# A nanobody against a DUF2283 protein from Faecalibaculum rodentium

The surface covered by this nanobody consisted mostly of β-strands, with a few adjoining loops, and mixed aromatic and aliphatic side chains with charges of both signs. It belonged to a DUF2283 domain-containing protein from Faecalibaculum rodentium. Every structure and effect described here came from computational prediction, not from measurement.

Target sequence: MLSIKNPKIDYDSTYDVLYVRLNDSTNVYGDEEPDNLVFFRDLDTDEFVGITIMDYLHMLKTGDSRLSSVPANIDLSAINKSLNLRA

Starting binder: QVQLVESGGGVVQTGDSLMLSCTVSGHTSSVKNVGWFRQTPRKQREFVAAIGLAENRLIYGNSVKGRFTVSRDNAKNMVYLRMNSLKPEDTAVYFCAVALEETLNVIRELVYDYWGQGTQVTVSS

Predicted complex (target, then binder):
């Protein structure tokens, strides 16, 4: 079972990148598939530990289908409200 | 102003190990992230690995996970890339780069302010 502890969410408005880090893992690898979505996993356990979404606000505004690849345990609606982001 | 010099490249065989070094000089106290990228003749520059110096956060590209390790020696202002189990696909010019601002977007080359000139790694079959 994936455990979410001390999640950190950041939006970089300069580059339009959303970061979600689900735990404190500091030894990770990233896998970009589809383009603009980077899935991070713990190097030792392969546990999903975060995601980076490039061109995030643009994808929200255009309804980009790649956003459907975001795992269900990441609540994008709640994140958008907390960051005051709207399509 | 920050200057970067990569070293340790060379020609090796499939399965070999090699360690690259990035010597960072100049205004080194301002460096927040150090990244490694690689370039083949026909492809865009690919992210390899990075270390965030504030949290010692280690980030690897999927193609190198489990084979490459990034580390640092702050006393010497050096960052290392140890490459194990090398494959012909790892053949590239390897660059180190530094970012002067804290960022979580270390996989993007655009966030890096200074770049080394690169060192060639060639892995033969």
């Amino acid at each position: 079972m994936l455990s979410i502890k001390n999640p950190k969410i950041d939006y970089d408005s300069t580059y339009d990148v959303l970061y979600v880090r689900l735990n404190d893992s500091t030894n990770v690898y990233g896998d970009e598939e589809p383009d603009n979505l980077v899935f991070f996993r713990d190097l030792d356990t392969d546990e999903f530990v975060g995601i980076t979404i490039m061109d995030y606000l643009h994808m929200l505004k255009t309804g980009d289908s790649r956003l459907s690849s975001v795992p269900a345990n990441i609540d994008l609606s709640a994140i958008n409200k907390s960051l005051n982001l709207r399509a | 102003q920050v200057q970067l010099v990569e070293s340790g490249g060379g020609v090796v065989q499939t399965g070999d190990s090699l360690m690259l070094s990035c010597t960072v000089s100049g205004h080194t106290s301002s460096v927040k992230n150090v990244g490694w990228f690689r370039q083949t003749p026909r492809k865009q520059r690919e992210f390899v690995a990075a270390i965030g110096l504030a949290e010692n956060r280690l980030i690897y590209g999927n193609s190198v996970k489990g084979r490459f390790t990034v580390s640092r020696d702050n006393a010497k202002n050096m960052v290392y890339l140890r490459m194990n189990s090398l494959k012909p696909e790892d053949t590239a010019v390897y660059f180190c780069a530094v970012a002067l601002e804290e960022t979580l977007n270390v996989i993007r080359e655009l966030v890096y302010d200074y770049w080394g000139q690169g060192t060639q790694v060639t892995v033969s079959s």

Residues are numbered sequentially along each chain, not by an antibody scheme. The binder's CDR2 and nearby framework formed backbone hydrogen bonds with target T26, V28 and G30, while CDR3 rested on target Y15, V17, Y19, V38 and M54. Each variant was made from the running best, initially the starting binder, and all substitutions were in the binder.

1. The first variant changed E to R at position 55, in CDR2, where the glutamate formed a salt bridge with target R21. The substitution was predicted to be strongly destabilizing for binding and was dropped. No reliable pose emerged, probably because an attractive charge pair had become a repulsive one.

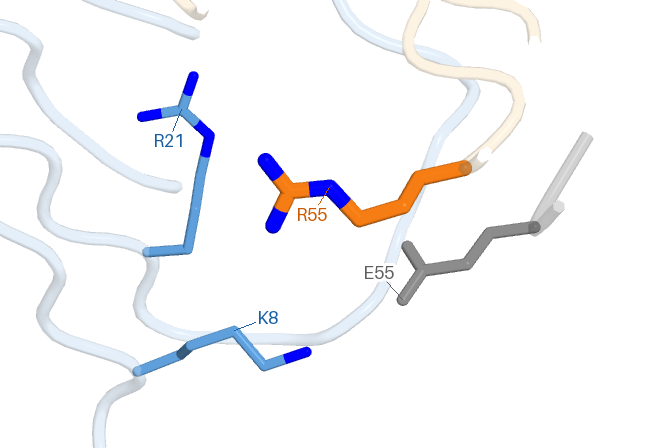
E to R at position 55 near target K8 and R21, with the old side chain gray, the new one orange and target residues blue. Dashes in these pictures mark polar contacts in a single prediction; some don't hold up in repeat predictions, and the text doesn't count them.

2. L to K at position 58 replaced a CDR2 leucine that lay against target N27 and made backbone hydrogen bonds with T26 and V28. Modelling left the binder about as potent as the running best, which was retained. The pose differed, however: the lysine contacted target E32 and formed a salt bridge with D35, so the tie said little about lysine in the original arrangement.

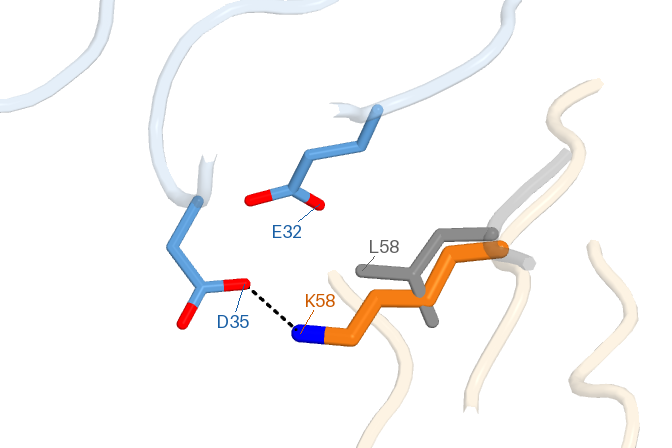
L to K at position 58 with target E32 and D35, the old binder overlaid on the new pose.

3. E to R at position 101 altered a CDR3 glutamate with no consistent target contact. This variant was predicted to bind better and became the running best. The arginine formed a salt bridge with target D12 and leaned on Y15, although the benefit may have come mainly from removing a negative charge near an acidic patch.

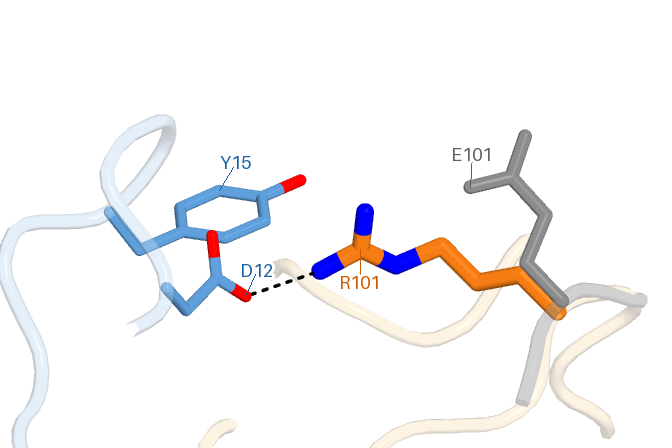
E to R at position 101 with target D12 and Y15.

4. R to K at position 101 exchanged that arginine, the partner of target D12 and Y15, for another base. In the model, the binder appeared no better or worse at binding, and arginine stayed. The lysine held no lasting contact, and binder V111 lost touch with Y15, suggesting that these interactions were dispensable.

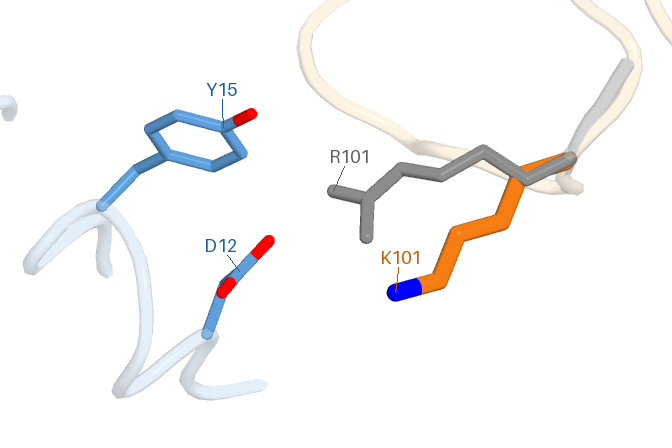
R to K at position 101 with target D12 and Y15.

5. L to K at position 104 put a charge where a CDR3 leucine had packed against target Y19. Predicted binding was greatly weakened, and the variant was discarded. The model could not place the binder with confidence, plausibly because the lysine brought positive charge close to target R21.

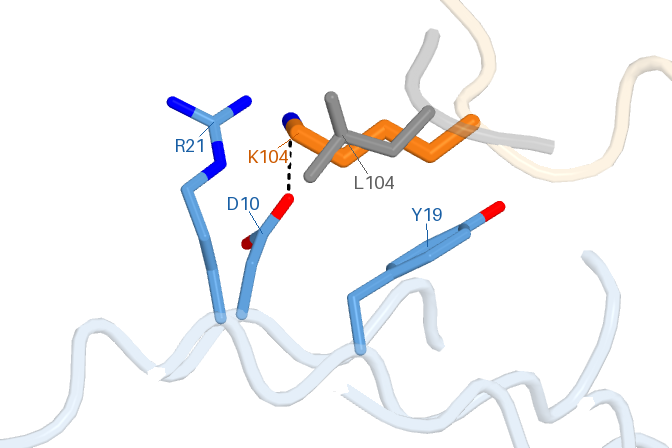
L to K at position 104 with target D10, Y19 and R21.

6. I to M at position 59 changed a CDR2 residue nestled against target V28 and F40. The computed association was disfavored relative to the running best, so isoleucine remained. Methionine touched the same two residues, and the contacts alone did not explain the loss. A rigid, branched side chain may have fitted better than a flexible one.

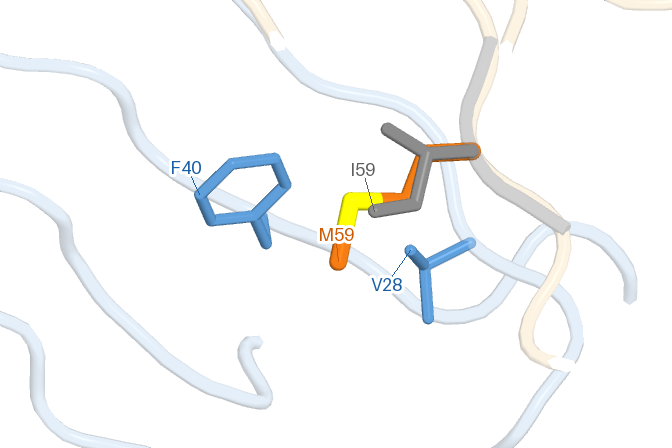
I to M at position 59 with target V28 and F40.

7. L to R at position 104 was combined with I to V at position 107, altering CDR3 residues that touched target Y19 and V38, respectively. The pair was predicted to be strongly destabilizing and was rejected. No dependable pose was found. The result echoed that of lysine at 104, but the shorter valine could also have contributed.

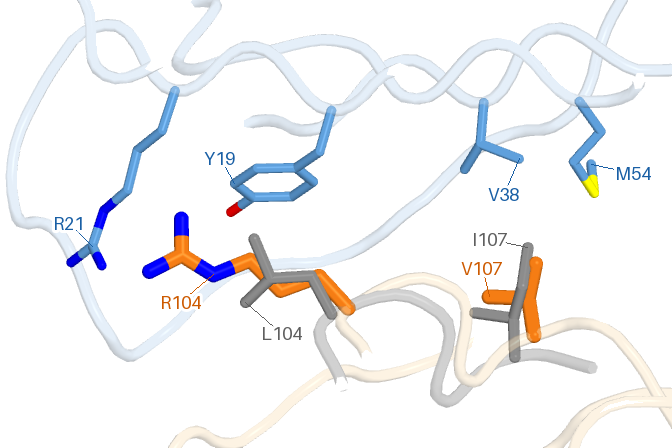
L to R at position 104 and I to V at position 107 with target Y19, R21, V38 and M54.

8. N to K at position 56 replaced a CDR2 asparagine that only grazed target T26. The model rendered this binder far less potent, and asparagine was kept. The complex had no well-defined pose, which so marginal a contact did not explain. The asparagine may have supported the shape of its loop.

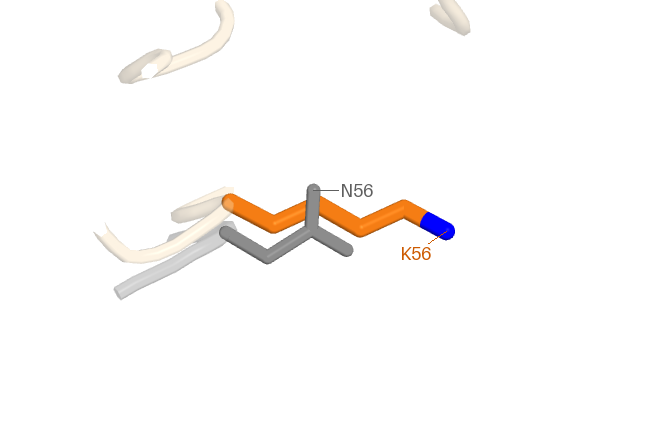
N to K at position 56, with no target residue near enough to be drawn.

9. R to L at position 57 came with L to Y at position 104. The CDR2 arginine had touched target T26, hydrogen-bonded to the S25 backbone and pressed against the like-charged R21, while the leucine had rested on Y19. The variant was predicted to bind better, and both substitutions were carried forward. Binder L57 touched only T26, and Y104 stayed on Y19. Relief of repulsion and a broader aromatic surface were both plausible causes, which this variant could not separate.

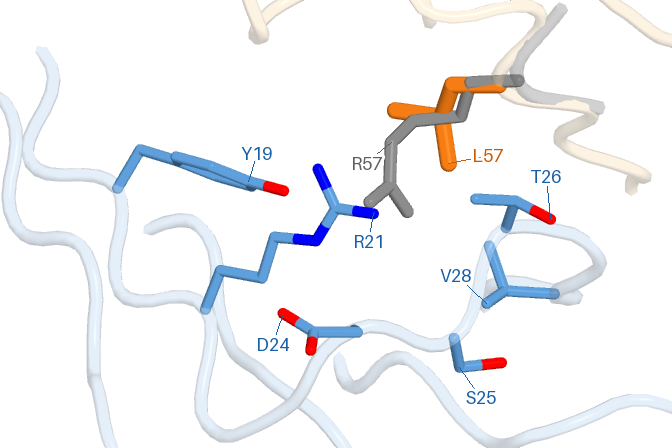
R to L at position 57 with target R21, S25 and T26 among the surrounding residues.

10. L to Y at position 58 and R to A at position 101 replaced the leucine beside target N27 and the arginine that engaged D12 and Y15. Together they appeared to leave modelled binding about the same, and neither was adopted. The tyrosine preserved the N27 contact and the backbone bonds to T26 and V28, whereas alanine made no regular contact. Pairing through the backbone probably made position 58 tolerant of the change.

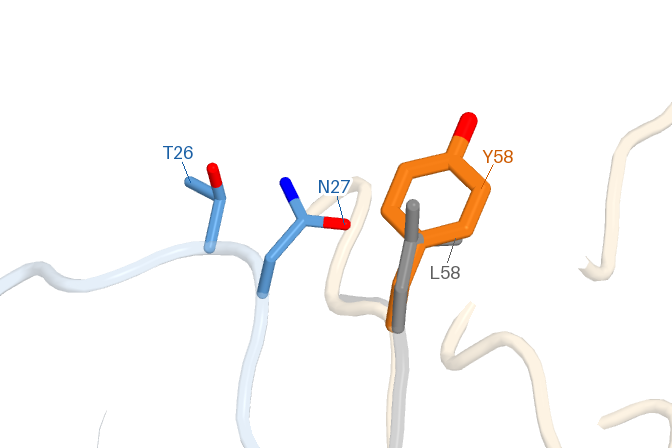
L to Y at position 58 with target T26 and N27.

11. Y to E at position 104 and L to F at position 110 changed CDR3 residues lying on target Y19 and Y15, respectively. Predicted binding was essentially unchanged, and the running best stood. Both contacts persisted, and the glutamate added a salt bridge with target K8. Binder I107 gained target F40, while binder V111 lost Y15. An acid seemed acceptable at 104, perhaps owing to its basic neighbors, though the two substitutions might have offset each other.

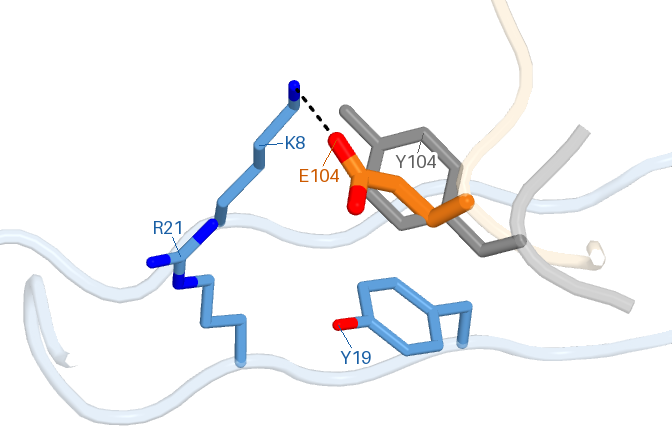
Y to E at position 104 with target K8, Y19 and R21.

12. N to F at position 105 replaced a CDR3 asparagine that sat against target V17 and M54. The computed association was favored over the running best, and the substitution was kept. Phenylalanine maintained both contacts and also reached target Y15. A nonpolar ring probably suited these hydrophobic surroundings better than an amide, which is costly to bury without hydrogen-bond partners.

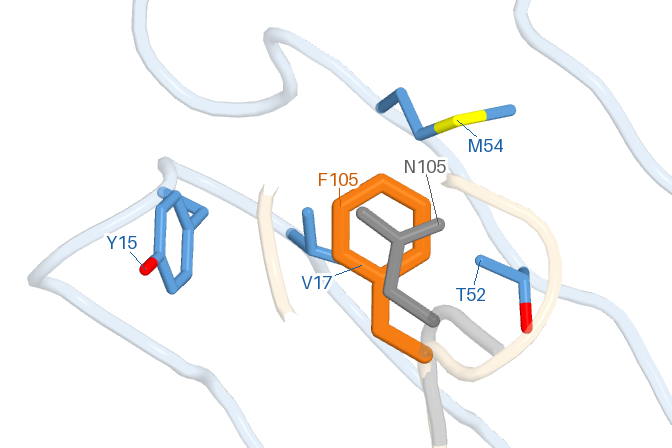
N to F at position 105 with target Y15, V17, T52 and M54.

13. R to F at position 101 again removed the salt bridge with target D12 and the contact with Y15. The substitution was predicted to be neutral and was not taken up. The ring merely brushed target D12 and Y19, while binder F105 picked up target V49. Since lysine, alanine and phenylalanine had all been tolerated, the earlier gain at 101 most likely reflected the loss of glutamate.

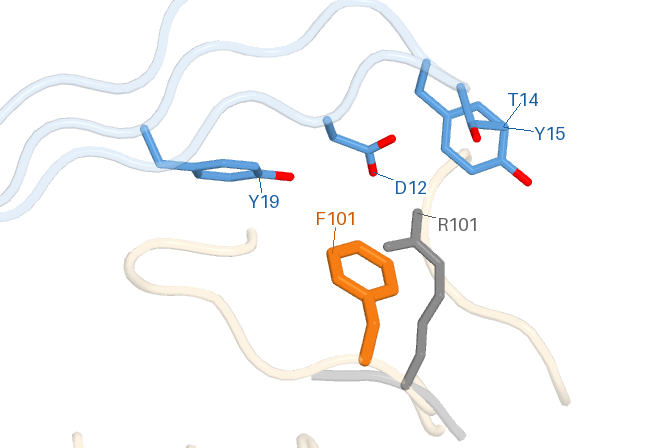
R to F at position 101 with target D12, T14, Y15 and Y19.

14. L to I at position 58 was paired with Y to R at position 104. The leucine had touched target N27, and the tyrosine by now lay against K8, D10 and Y19, with a hydrogen bond to K8. The binder was predicted to be less potent and was set aside. Isoleucine kept the backbone bonds but lost N27, and arginine lay on target Y19 and against R21. Repulsion from R21 fitted the earlier results at 104, although neither substitution was isolated.

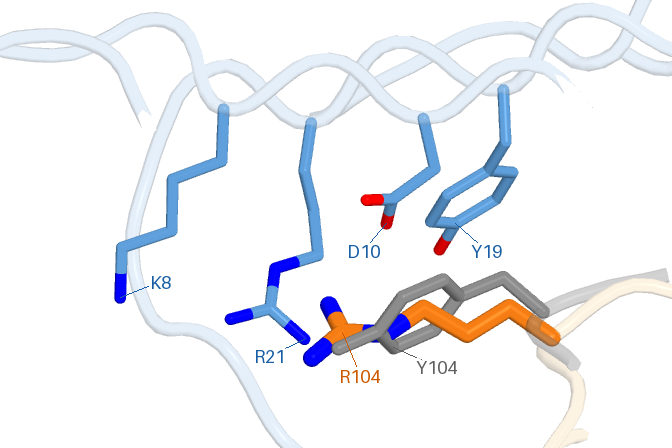
Y to R at position 104 with target K8, D10, Y19 and R21.

15. L to S at position 110 shortened a residue that packed against target Y15 and hydrogen-bonded to it through the backbone. The variant was predicted to bind better and became the running best. Serine scarcely reached Y15, but binder F105 gained target V49 and binder V106 gained target Y19. The smaller residue may have let CDR3 settle more closely elsewhere.

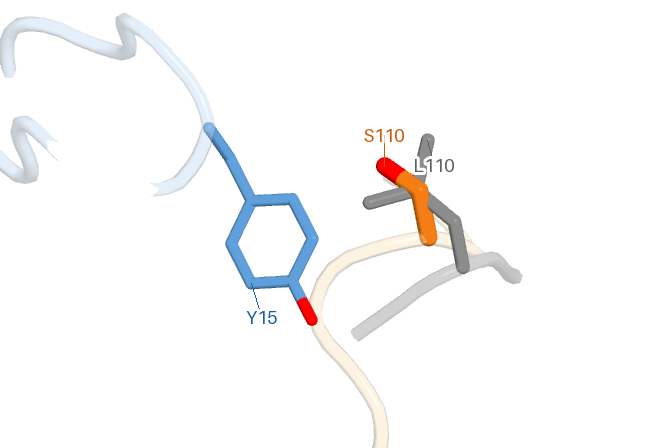
L to S at position 110 with target Y15.

16. Y to L at position 104 restored the original residue in place of a tyrosine now spanning target K8, I9, D10, Y19 and R21. In the model, this left the binder far worse at binding, so tyrosine stayed. Leucine reached only Y19 and R21. Binder R101 lost its salt bridge with target D10, its hydrogen bond to the Y11 backbone and its packing on D12, although binder S110 gained a backbone bond to Y15. The ring thus appeared both to cover the target and to help position the loop.

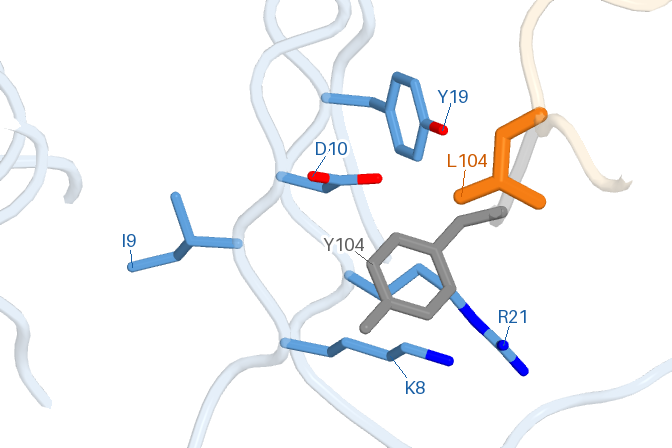
Y to L at position 104 with target K8, I9, D10, Y19 and R21.

The best design overall was variant 15, which carried L57, R101, Y104, F105 and S110. It had a confidently modelled interface and was predicted to bind far better than the starting binder.

Final binder: QVQLVESGGGVVQTGDSLMLSCTVSGHTSSVKNVGWFRQTPRKQREFVAAIGLAENLLIYGNSVKGRFTVSRDNAKNMVYLRMNSLKPEDTAVYFCAVALRETYFVIRESVYDYWGQGTQVTVSS

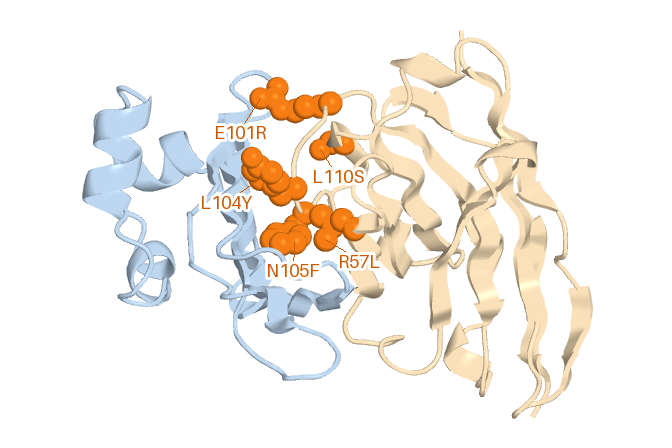
The final complex, with the target pale blue, the binder pale orange and side chains that differ from the start as orange spheres.

Against this target, the predictions favored a binder that paired its backbone with the T26 to G30 stretch through positions 58, 60 and 62. Alongside that pairing, they favored glutamate at 55 opposite target R21, and isoleucine over methionine at 59 against V28 and F40. Leucine at 57 accompanied a gain but was never tested alone.

In CDR3, they favored tyrosine at 104, spread across target K8, D10 and Y19, and phenylalanine at 105, which finally lay among target R21, V28, F40, V49 and G50. Small, polar serine was preferred to leucine at 110, while 101 accepted basic, small or aromatic side chains. The features to avoid, according to the predictions, were glutamate at 101, a return to leucine at 104, lysine at 56, and positive charge at 55 or 104, near the target's K8 and R21.